A lysine stands among the leucines and phenylalanine on the strands of small nuclear ribonucleoprotein Sm D2, offering a binder both a hydrocarbon stem and a charged tip. A nanobody directed at this surface was varied one mutation at a time, and each candidate was compared with the template, the best design up to that point. All structures and binding outcomes were computed, not measured.

Target sequence: MELEQPEVPKEGEGVAGPLSMLADAVKNSTQVLIALRNNRKLLARVRAFDRHFNMVLENVSVFWTEKGGKGRGVKRAEDVEKDMFVSKMFLRGAGVVLVLKNPK

Starting nanobody: QVQLQESGGGLVQPGGSLRLSCAASGFTVRISLTNWVRQAPEKGLEWVSAIFGRPGSTIYKDSVKGRFTVSRDNAKNTLYLQMNSLKPEDAAQYYCAKEGYDRPGPFAYRGQGTQVTVSS

The two are predicted to dock like this:
């Protein structure tokens, strides 16, 4: 079943669109969790963004998993948890699946 | 294959409590981002909360913050949503959901859902 996104009224109806969430996160230096199409997750603060969800991120924790390597024959893959820290990152909006504001 | 099965719904009075469960298979909840979403009749899906298993962050929609708590049991690969101080506007079909690679959108995978009814 396809997920149905909530209706977001246009300007003048008292409800802000998706970019207002990012504007609020920038204003309040609020941490966001970003899910990317490549199964990576970013936990970061948004410094700047544009209408295409391209973002400049700061203090970025990157999380992902990797399958085990291949050997002779089929080796059973086990997910290996990985992370790294990046102080500043530019993120293209095309890779963004989901943005969640204010994780604890 | 990713599968999610929700349970624990029911009928409660306003102010009551329920605990929903989401049994997951085909992925590991400890290392995943999983969402609770809900749908009232004739309405679209509404995001409620999420848990990202690493570093163990939880996120909530403002209107449920303080009343709902998302948690997990990694040994059972199961997520929970504890709902307290329930209001009539919380009545909905509740789903746990996760993004998929073969379908666009953040809630591509979800189960059959479990009904929460809040009535006087």
């Amino acid at each position: 079943m396809e997920l149905e996104q909530p209706e977001v009224p246009k300007e003048g109806e008292g409800v802000a669109g998706p970019l207002s969430m990012l504007a609020d996160a920038v204003k309040n230096s609020t941490q966001v969790l970003i899910a990317l199409r490549n199964n990576r997750k970013l936990l970061a603060r948004v410094r700047a963004f544009d209408r295409h969800f391209n973002m400049v991120l700061e203090n970025v924790s990157v999380f992902w998993t990797e399958k085990g390597g291949k050997g002779r024959g089929v080796k059973r893959a086990e997910d290996v948890e990985k992370d790294m820290f990046v102080s500043k990152m530019f993120l293209r909006g095309a890779g963004v699946v989901l943005v969640l504001k204010n994780p604890k | 294959q990713v599968q999610l099965q929700e349970s624990g719904g029911g009928l409660v009075q306003p102010g009551g409590s329920l605990r929903l469960s989401c049994a997951a298979s085909g992925f590991t909840v400890r290392i995943s981002l999983t969402n609770w979403v809900r749908q009232a009749p004739e309405k679209g899906l509404e995001w409620v909360s999420a848990i990202f298993g690493r570093p163990g962050s939880t996120i909530y929609k403002d209107s449920v913050k303080g009343r709902f708590t998302v948690s997990r049991d990694n040994a059972k690969n199961t997520l929970y949503l504890q709902m307290n101080s329930l209001k009539p506007e919380d009545a909905a079909q509740y789903y746990c959901a996760k993004e998929g690679y073969d379908r666009p959108g953040p809630f591509a995978y979800r189960g059959q859902g479990t009904q929460v009814t809040v009535s006087s």

Numbering runs sequentially along each chain, without an antibody scheme. In the starting model, that lysine, target Lys41, met binder Leu33 in CDR1, Phe52 in CDR2 and Glu99 in CDR3. Both chains have a leucine at position 33.

Gly105→Phe, in CDR3, sharply decreased predicted affinity. The glycine had only grazed target Val97, and with phenylalanine the nanobody could not be placed reliably. There was probably too little room for a ring, or the loop needed glycine's flexibility.

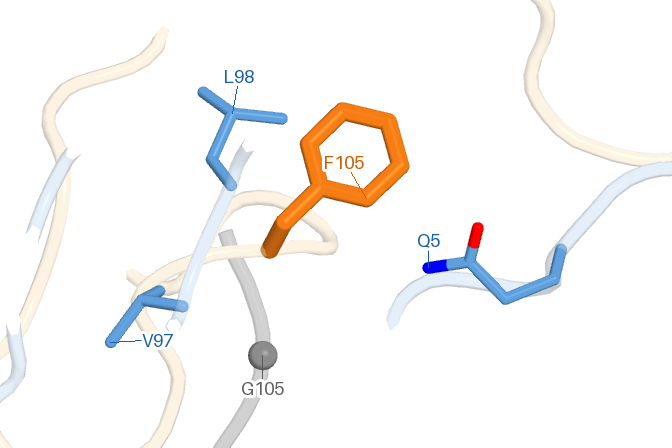
Gly105→Phe on the template's pose, with the old residue gray, the new one orange, and target Gln5, Val97 and Leu98 blue. In every panel, a dashed line is a polar contact in that particular model; the description keeps to bonds found in a majority of the models.

Ser57→Leu, in CDR2, greatly improved the modelled interface and was carried forward. Serine had brushed target Pro103 and Lys104, whereas leucine lightly touched target Leu33, Leu43 and Asn102. The pose shifted, moving binder Ile59 from target Pro103 to target Leu33, so the gain may have come from reseating the loop on a hydrophobic patch.

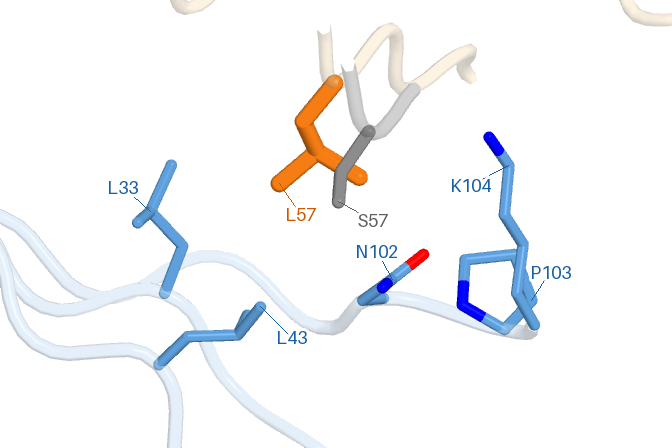
Ser57→Leu near target Leu33, Leu43, Asn102, Pro103 and Lys104.

With Glu99→Gln, predicted binding was stronger, and this candidate became the template. Glutamate had formed a salt bridge with target Lys41 and rested against Val97; glutamine instead hydrogen-bonded to the backbone of target Leu36. An amide can donate hydrogen bonds and is easier to bury than a charge, which plausibly outweighed the lost bridge.

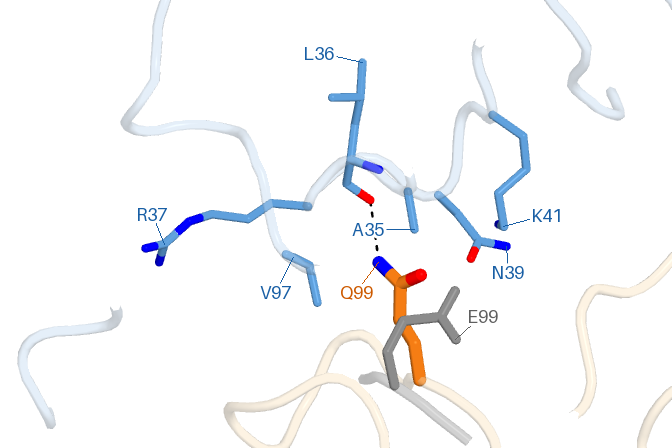
Glu99→Gln beside target Leu36, Lys41 and Val97.

The Gln99→Asp candidate was predicted to bind far more weakly. Where glutamine had reached the target Leu36 backbone, aspartate gave no dependable complex. It probably restored glutamate's charge without the reach of either longer side chain.

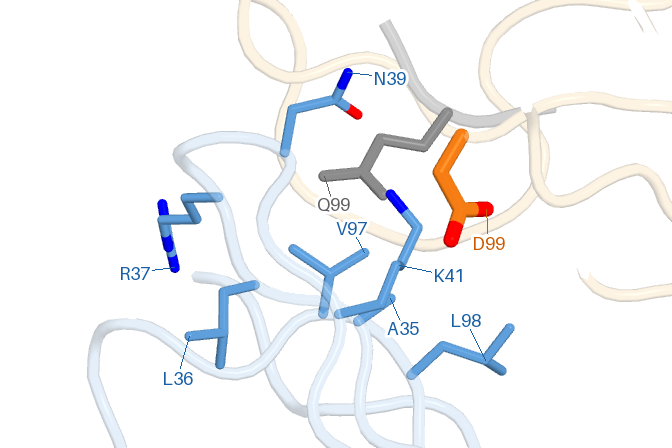
Gln99→Asp on the template's pose, with target Leu36, Asn39 and Lys41.

Ile31→Arg, in CDR1, made the modelled interface deteriorate severely. Isoleucine had lain against target Glu81, and arginine left the binding mode uncertain. An acidic neighbour was evidently no guarantee that a positive charge would fit.

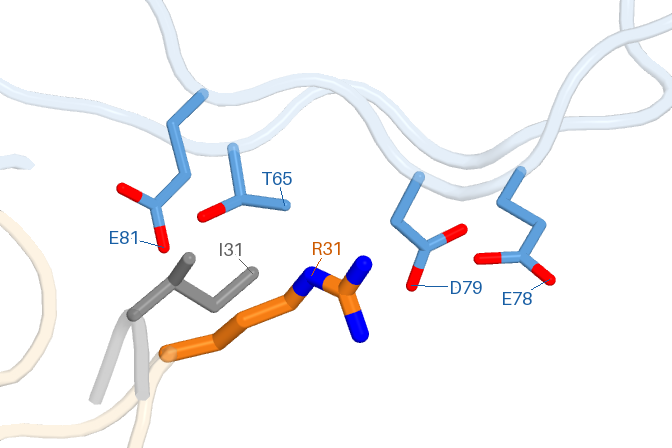
Ile31→Arg near target Thr65, Glu78, Asp79 and Glu81.

Pro55→Arg, in CDR2, increased predicted affinity and joined the template. Proline had touched target Leu43, but arginine found no lasting partner. Binder Ile31 gained contact with target Asp79, and binder Arg54 gained a backbone hydrogen bond to target Glu81 while leaving Phe63. Binder Arg30 lost its salt bridge to Glu81. The benefit seemed indirect, perhaps from freeing the backbone of proline's constraint.

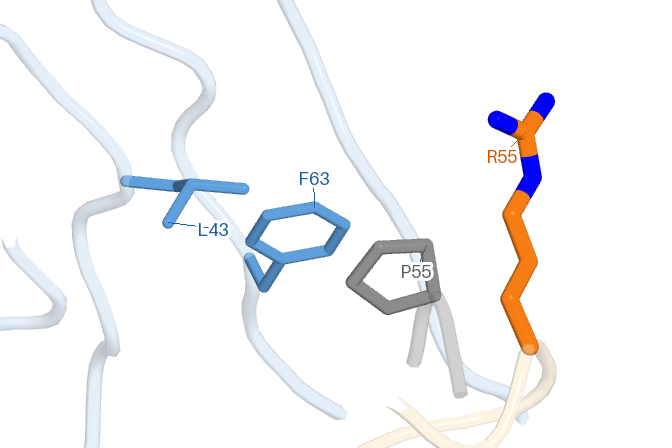
Pro55→Arg with target Leu43 and Phe63.

Ile59→Met left predicted binding essentially unchanged and was not kept. Both residues covered target Leu33 and Leu100, as suits similarly sized nonpolar side chains. New contacts from binder Leu57 to target Asn102 and binder Phe107 to target Leu98 brought no clear advantage.

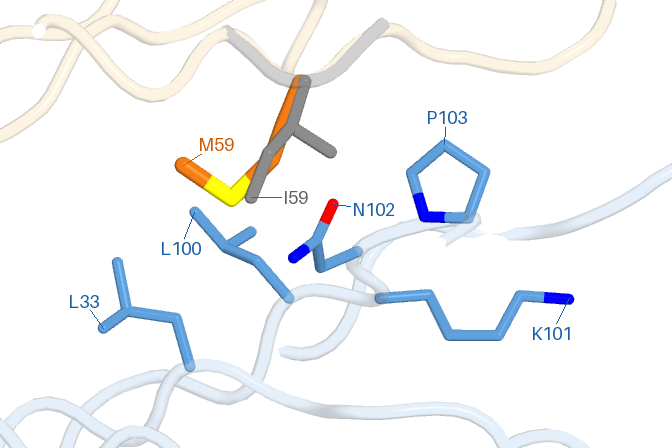
Ile59→Met beside target Leu33, Leu100 and Asn102.

Ile31→Leu made little difference to predicted affinity, so isoleucine stayed. Leucine retained the contacts with target Asp79 and Glu81 but lost Thr65, suggesting that this position tolerated some variation in aliphatic shape.

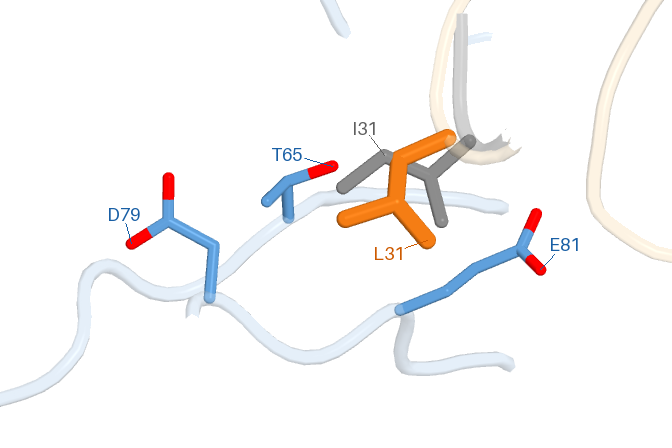
Ile31→Leu with target Thr65, Asp79 and Glu81.

After Pro106→Val, in CDR3, predicted binding was much weaker. Proline had nestled against target Glu7, Val97 and Leu98, whereas valine made no persistent contact. The nanobody shifted, and its Lys61 and Gln99 lost hydrogen bonds to the target backbone at Lys10 and Leu36. The ring probably both filled the site and shaped the loop.

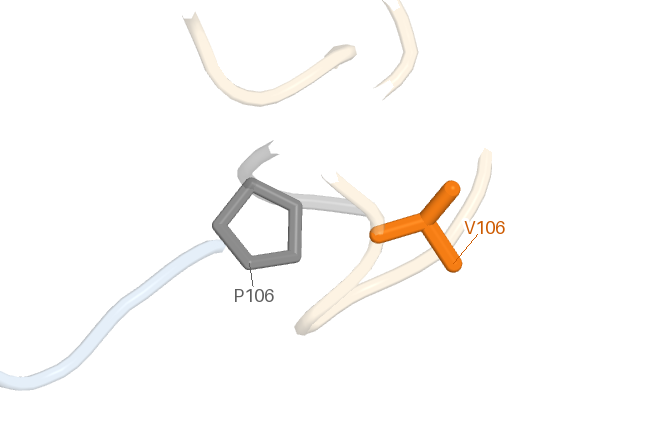
Pro106→Val, with the template laid onto the candidate's pose.

Ile59→Tyr gave a comparable modelled interface, and the template stood. Tyrosine still covered target Leu33 and Leu100 and extended to Lys101 and Asn102. CDR3 gained contacts with target Asn39, but binder Arg54 and Lys61 lost hydrogen bonds, so gains and losses may have cancelled.

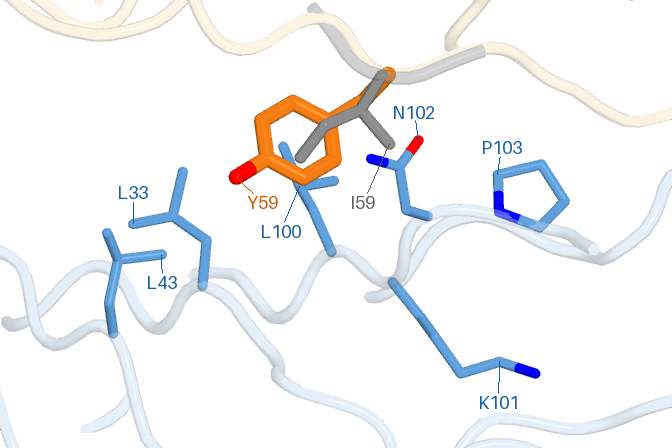
Ile59→Tyr near target Leu33, Leu100, Lys101 and Asn102.

Gly53→Lys, in CDR2, decreased predicted affinity steeply. Glycine had sat just within reach of target Glu81, yet lysine yielded no trustworthy pose. Crowding or backbone strain may have outweighed any attraction between the charges.

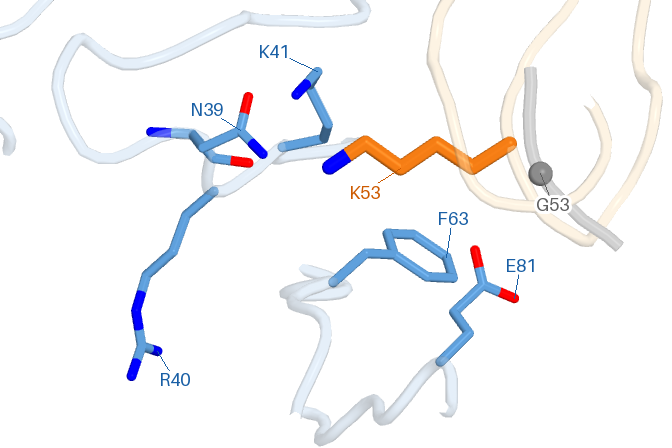
Gly53→Lys on the template's pose, with target Lys41, Phe63 and Glu81.

The Tyr101→Asn candidate was predicted to bind about as tightly as the template and was set aside. Asparagine preserved this CDR3 position's hydrogen bond to target Asn39 without tyrosine's packing, implying that the ring contributed little.

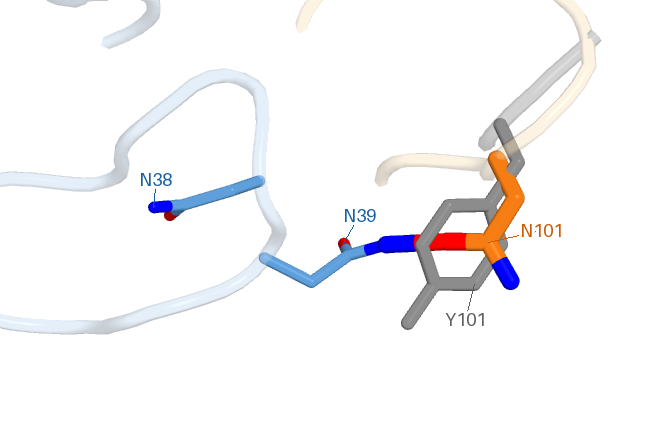
Tyr101→Asn beside target Asn38 and Asn39.

With Arg54→Lys, predicted affinity held steady, and arginine was retained. Arginine had made salt bridges to target Glu81 and Asp83 and backbone hydrogen bonds with Glu81; lysine merely leaned on Glu81. The contacts did not explain why this loss cost so little.

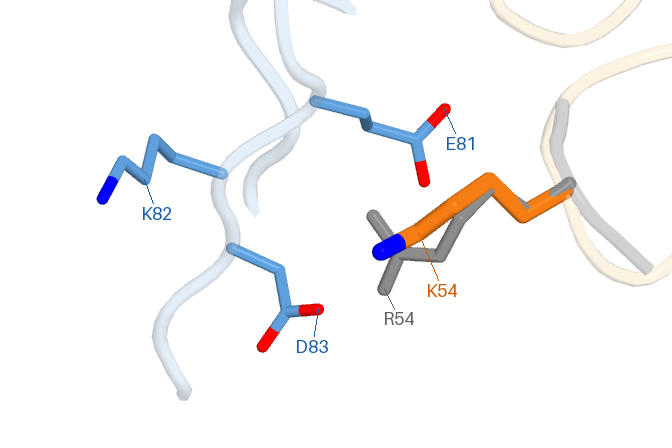
Arg54→Lys with target Glu81, Lys82 and Asp83.

Ile59→Arg made predicted binding far weaker. Isoleucine's seat on target Leu33 and Leu100 gave way to an unresolved binding mode. Since methionine and bulky tyrosine had both fitted, the likelier problem was charge against a nonpolar patch, rather than size.

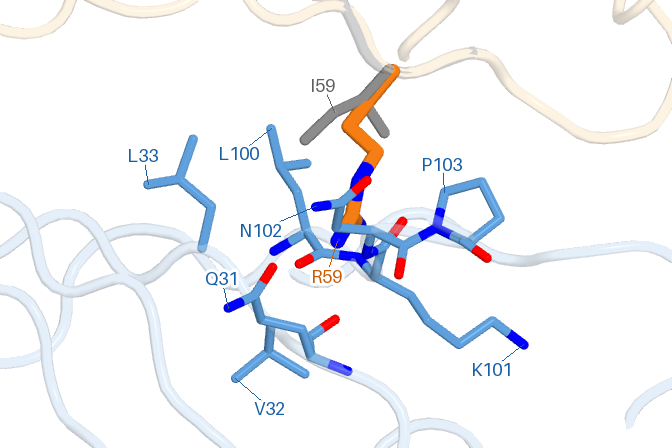
Ile59→Arg on the template's pose, with target Leu33, Leu100 and Lys101.

Pro104→Lys, in CDR3, left the modelled interface about as good as before and was not adopted. Neither residue engaged the target consistently, although some CDR2 contacts moved from the target's leucines toward its C terminus. Unlike binder Pro106, this proline appeared replaceable.

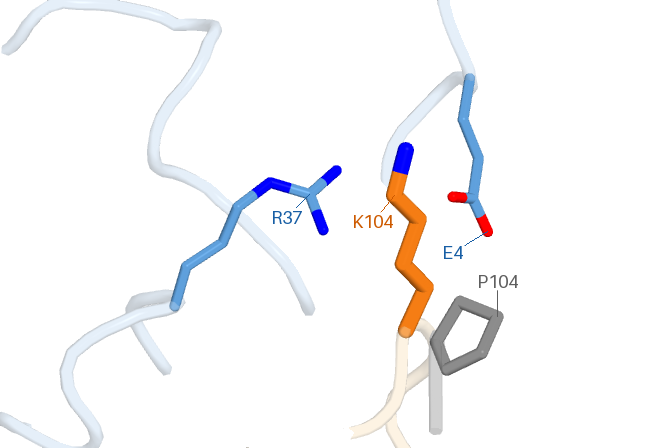
Pro104→Lys with target Glu4 and Arg37.

Phe52→Met decreased predicted affinity. Methionine kept the contacts with target Leu33 and Phe63 but lost Lys41. A broad, rigid ring probably covered the lysine's hydrocarbon stem better than a flexible chain could.

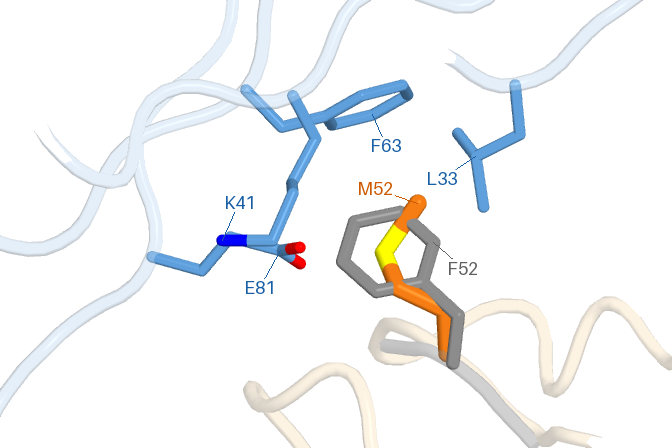
Phe52→Met among target Leu33, Lys41 and Phe63.

With binder Leu33→Ile, the modelled interface deteriorated greatly. Isoleucine still met target Leu33 and Lys41 and added Ala35. Elsewhere, binder Arg30 and Gln99 gained polar contacts, while Ile31 lost target Asp79 and Arg54 lost a backbone hydrogen bond. These exchanges did not account for so large a drop, though branching nearer the backbone may have disturbed the fit.

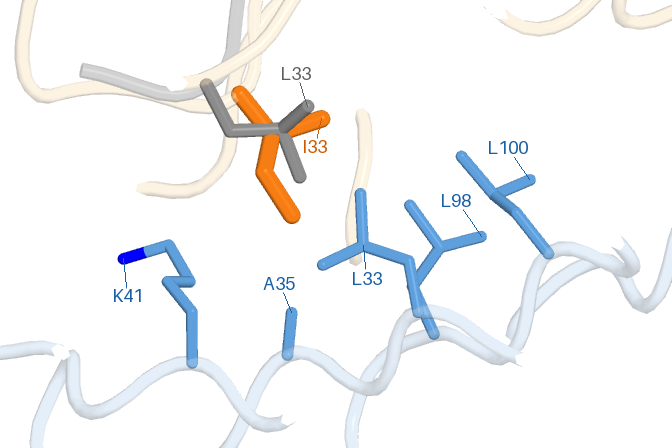
Binder Leu33→Ile facing target Leu33, Ala35 and Lys41.

The Pro106→Tyr candidate was predicted to bind much more weakly. Tyrosine lost proline's hold on target Glu7, Val97 and Leu98, the pose moved, and the hydrogen bonds to the target backbone at Lys10 and Leu36 disappeared again. New CDR3 contacts with target Arg37 and Val97 did not compensate. Together with valine's result, this pointed to a need for proline's geometry.

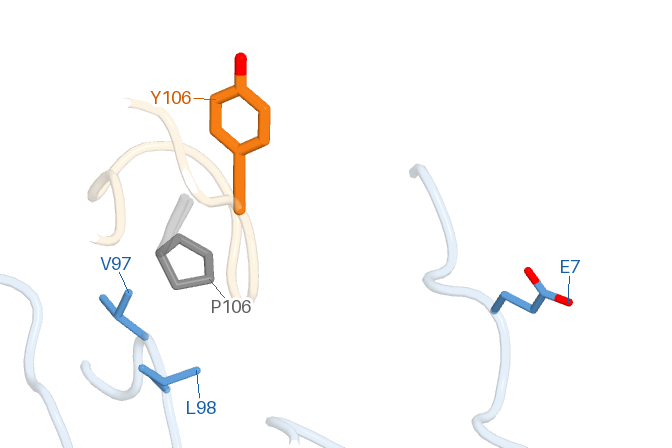
Pro106→Tyr with target Glu7, Val97 and Leu98.

Binder Leu33→Tyr caused a large decrease in predicted affinity. Tyrosine kept target Leu33 and Lys41 and reached Leu98 and Leu100, but the nanobody shifted, separating its Ile31 from target Thr65 and its Lys61 from target Lys10. As with isoleucine, touching more of the target seemed to matter less than having leucine's shape.

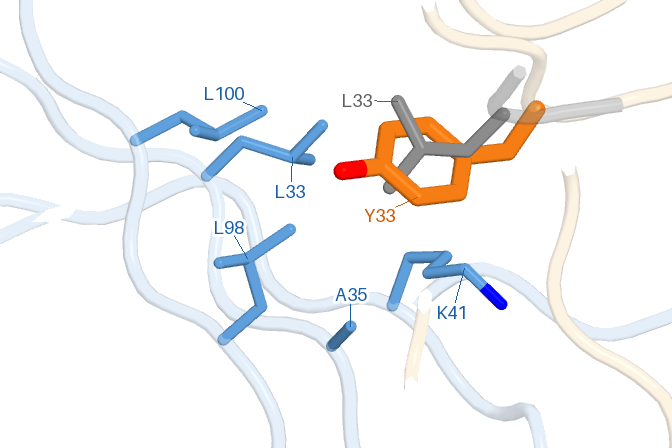
Binder Leu33→Tyr facing target Leu33, Lys41, Leu98 and Leu100.

The best design overall carried Pro55→Arg + Ser57→Leu + Glu99→Gln. Its interface was modelled with confidence, and it was predicted to bind far more tightly than the starting nanobody.

Final nanobody: QVQLQESGGGLVQPGGSLRLSCAASGFTVRISLTNWVRQAPEKGLEWVSAIFGRRGLTIYKDSVKGRFTVSRDNAKNTLYLQMNSLKPEDAAQYYCAKQGYDRPGPFAYRGQGTQVTVSS

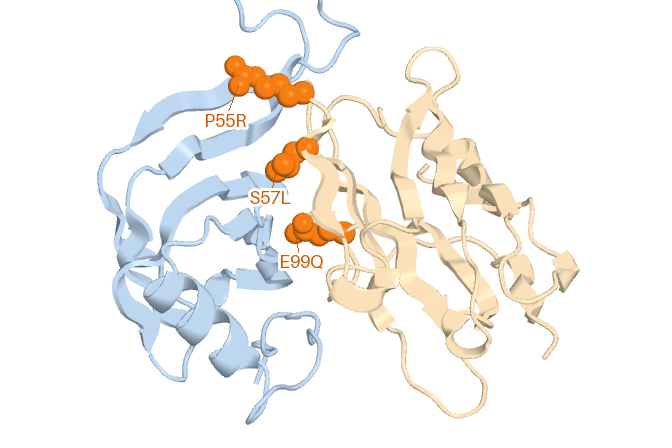
The final complex, with the target pale blue, the binder pale orange, and the Arg55, Leu57 and Gln99 side chains as orange spheres.

The predictions favored a binder that covered target Leu33, Leu43, Phe63, Leu100 and the stem of Lys41 with well-fitted hydrophobic side chains. On the nanobody, that meant leucine at 33 and 57, phenylalanine at 52, and isoleucine, methionine or tyrosine at 59. In CDR3 they favored neutral glutamine at 99, reaching the target backbone, and proline at 106, seated on target Val97 and Leu98. Toward the edge, binder position 31 suited isoleucine or leucine, and 55 did better with arginine than proline, while 54, 101 and 104 tolerated the substitutions tried.

The changes to avoid, by the same predictions, were large side chains at binder Gly53 and Gly105, arginine at 31 or 59, an acid at 99, and reshaping of binder Leu33 or Pro106. On this surface, shape and loop geometry appeared to count for more than extra contacts or charge pairing.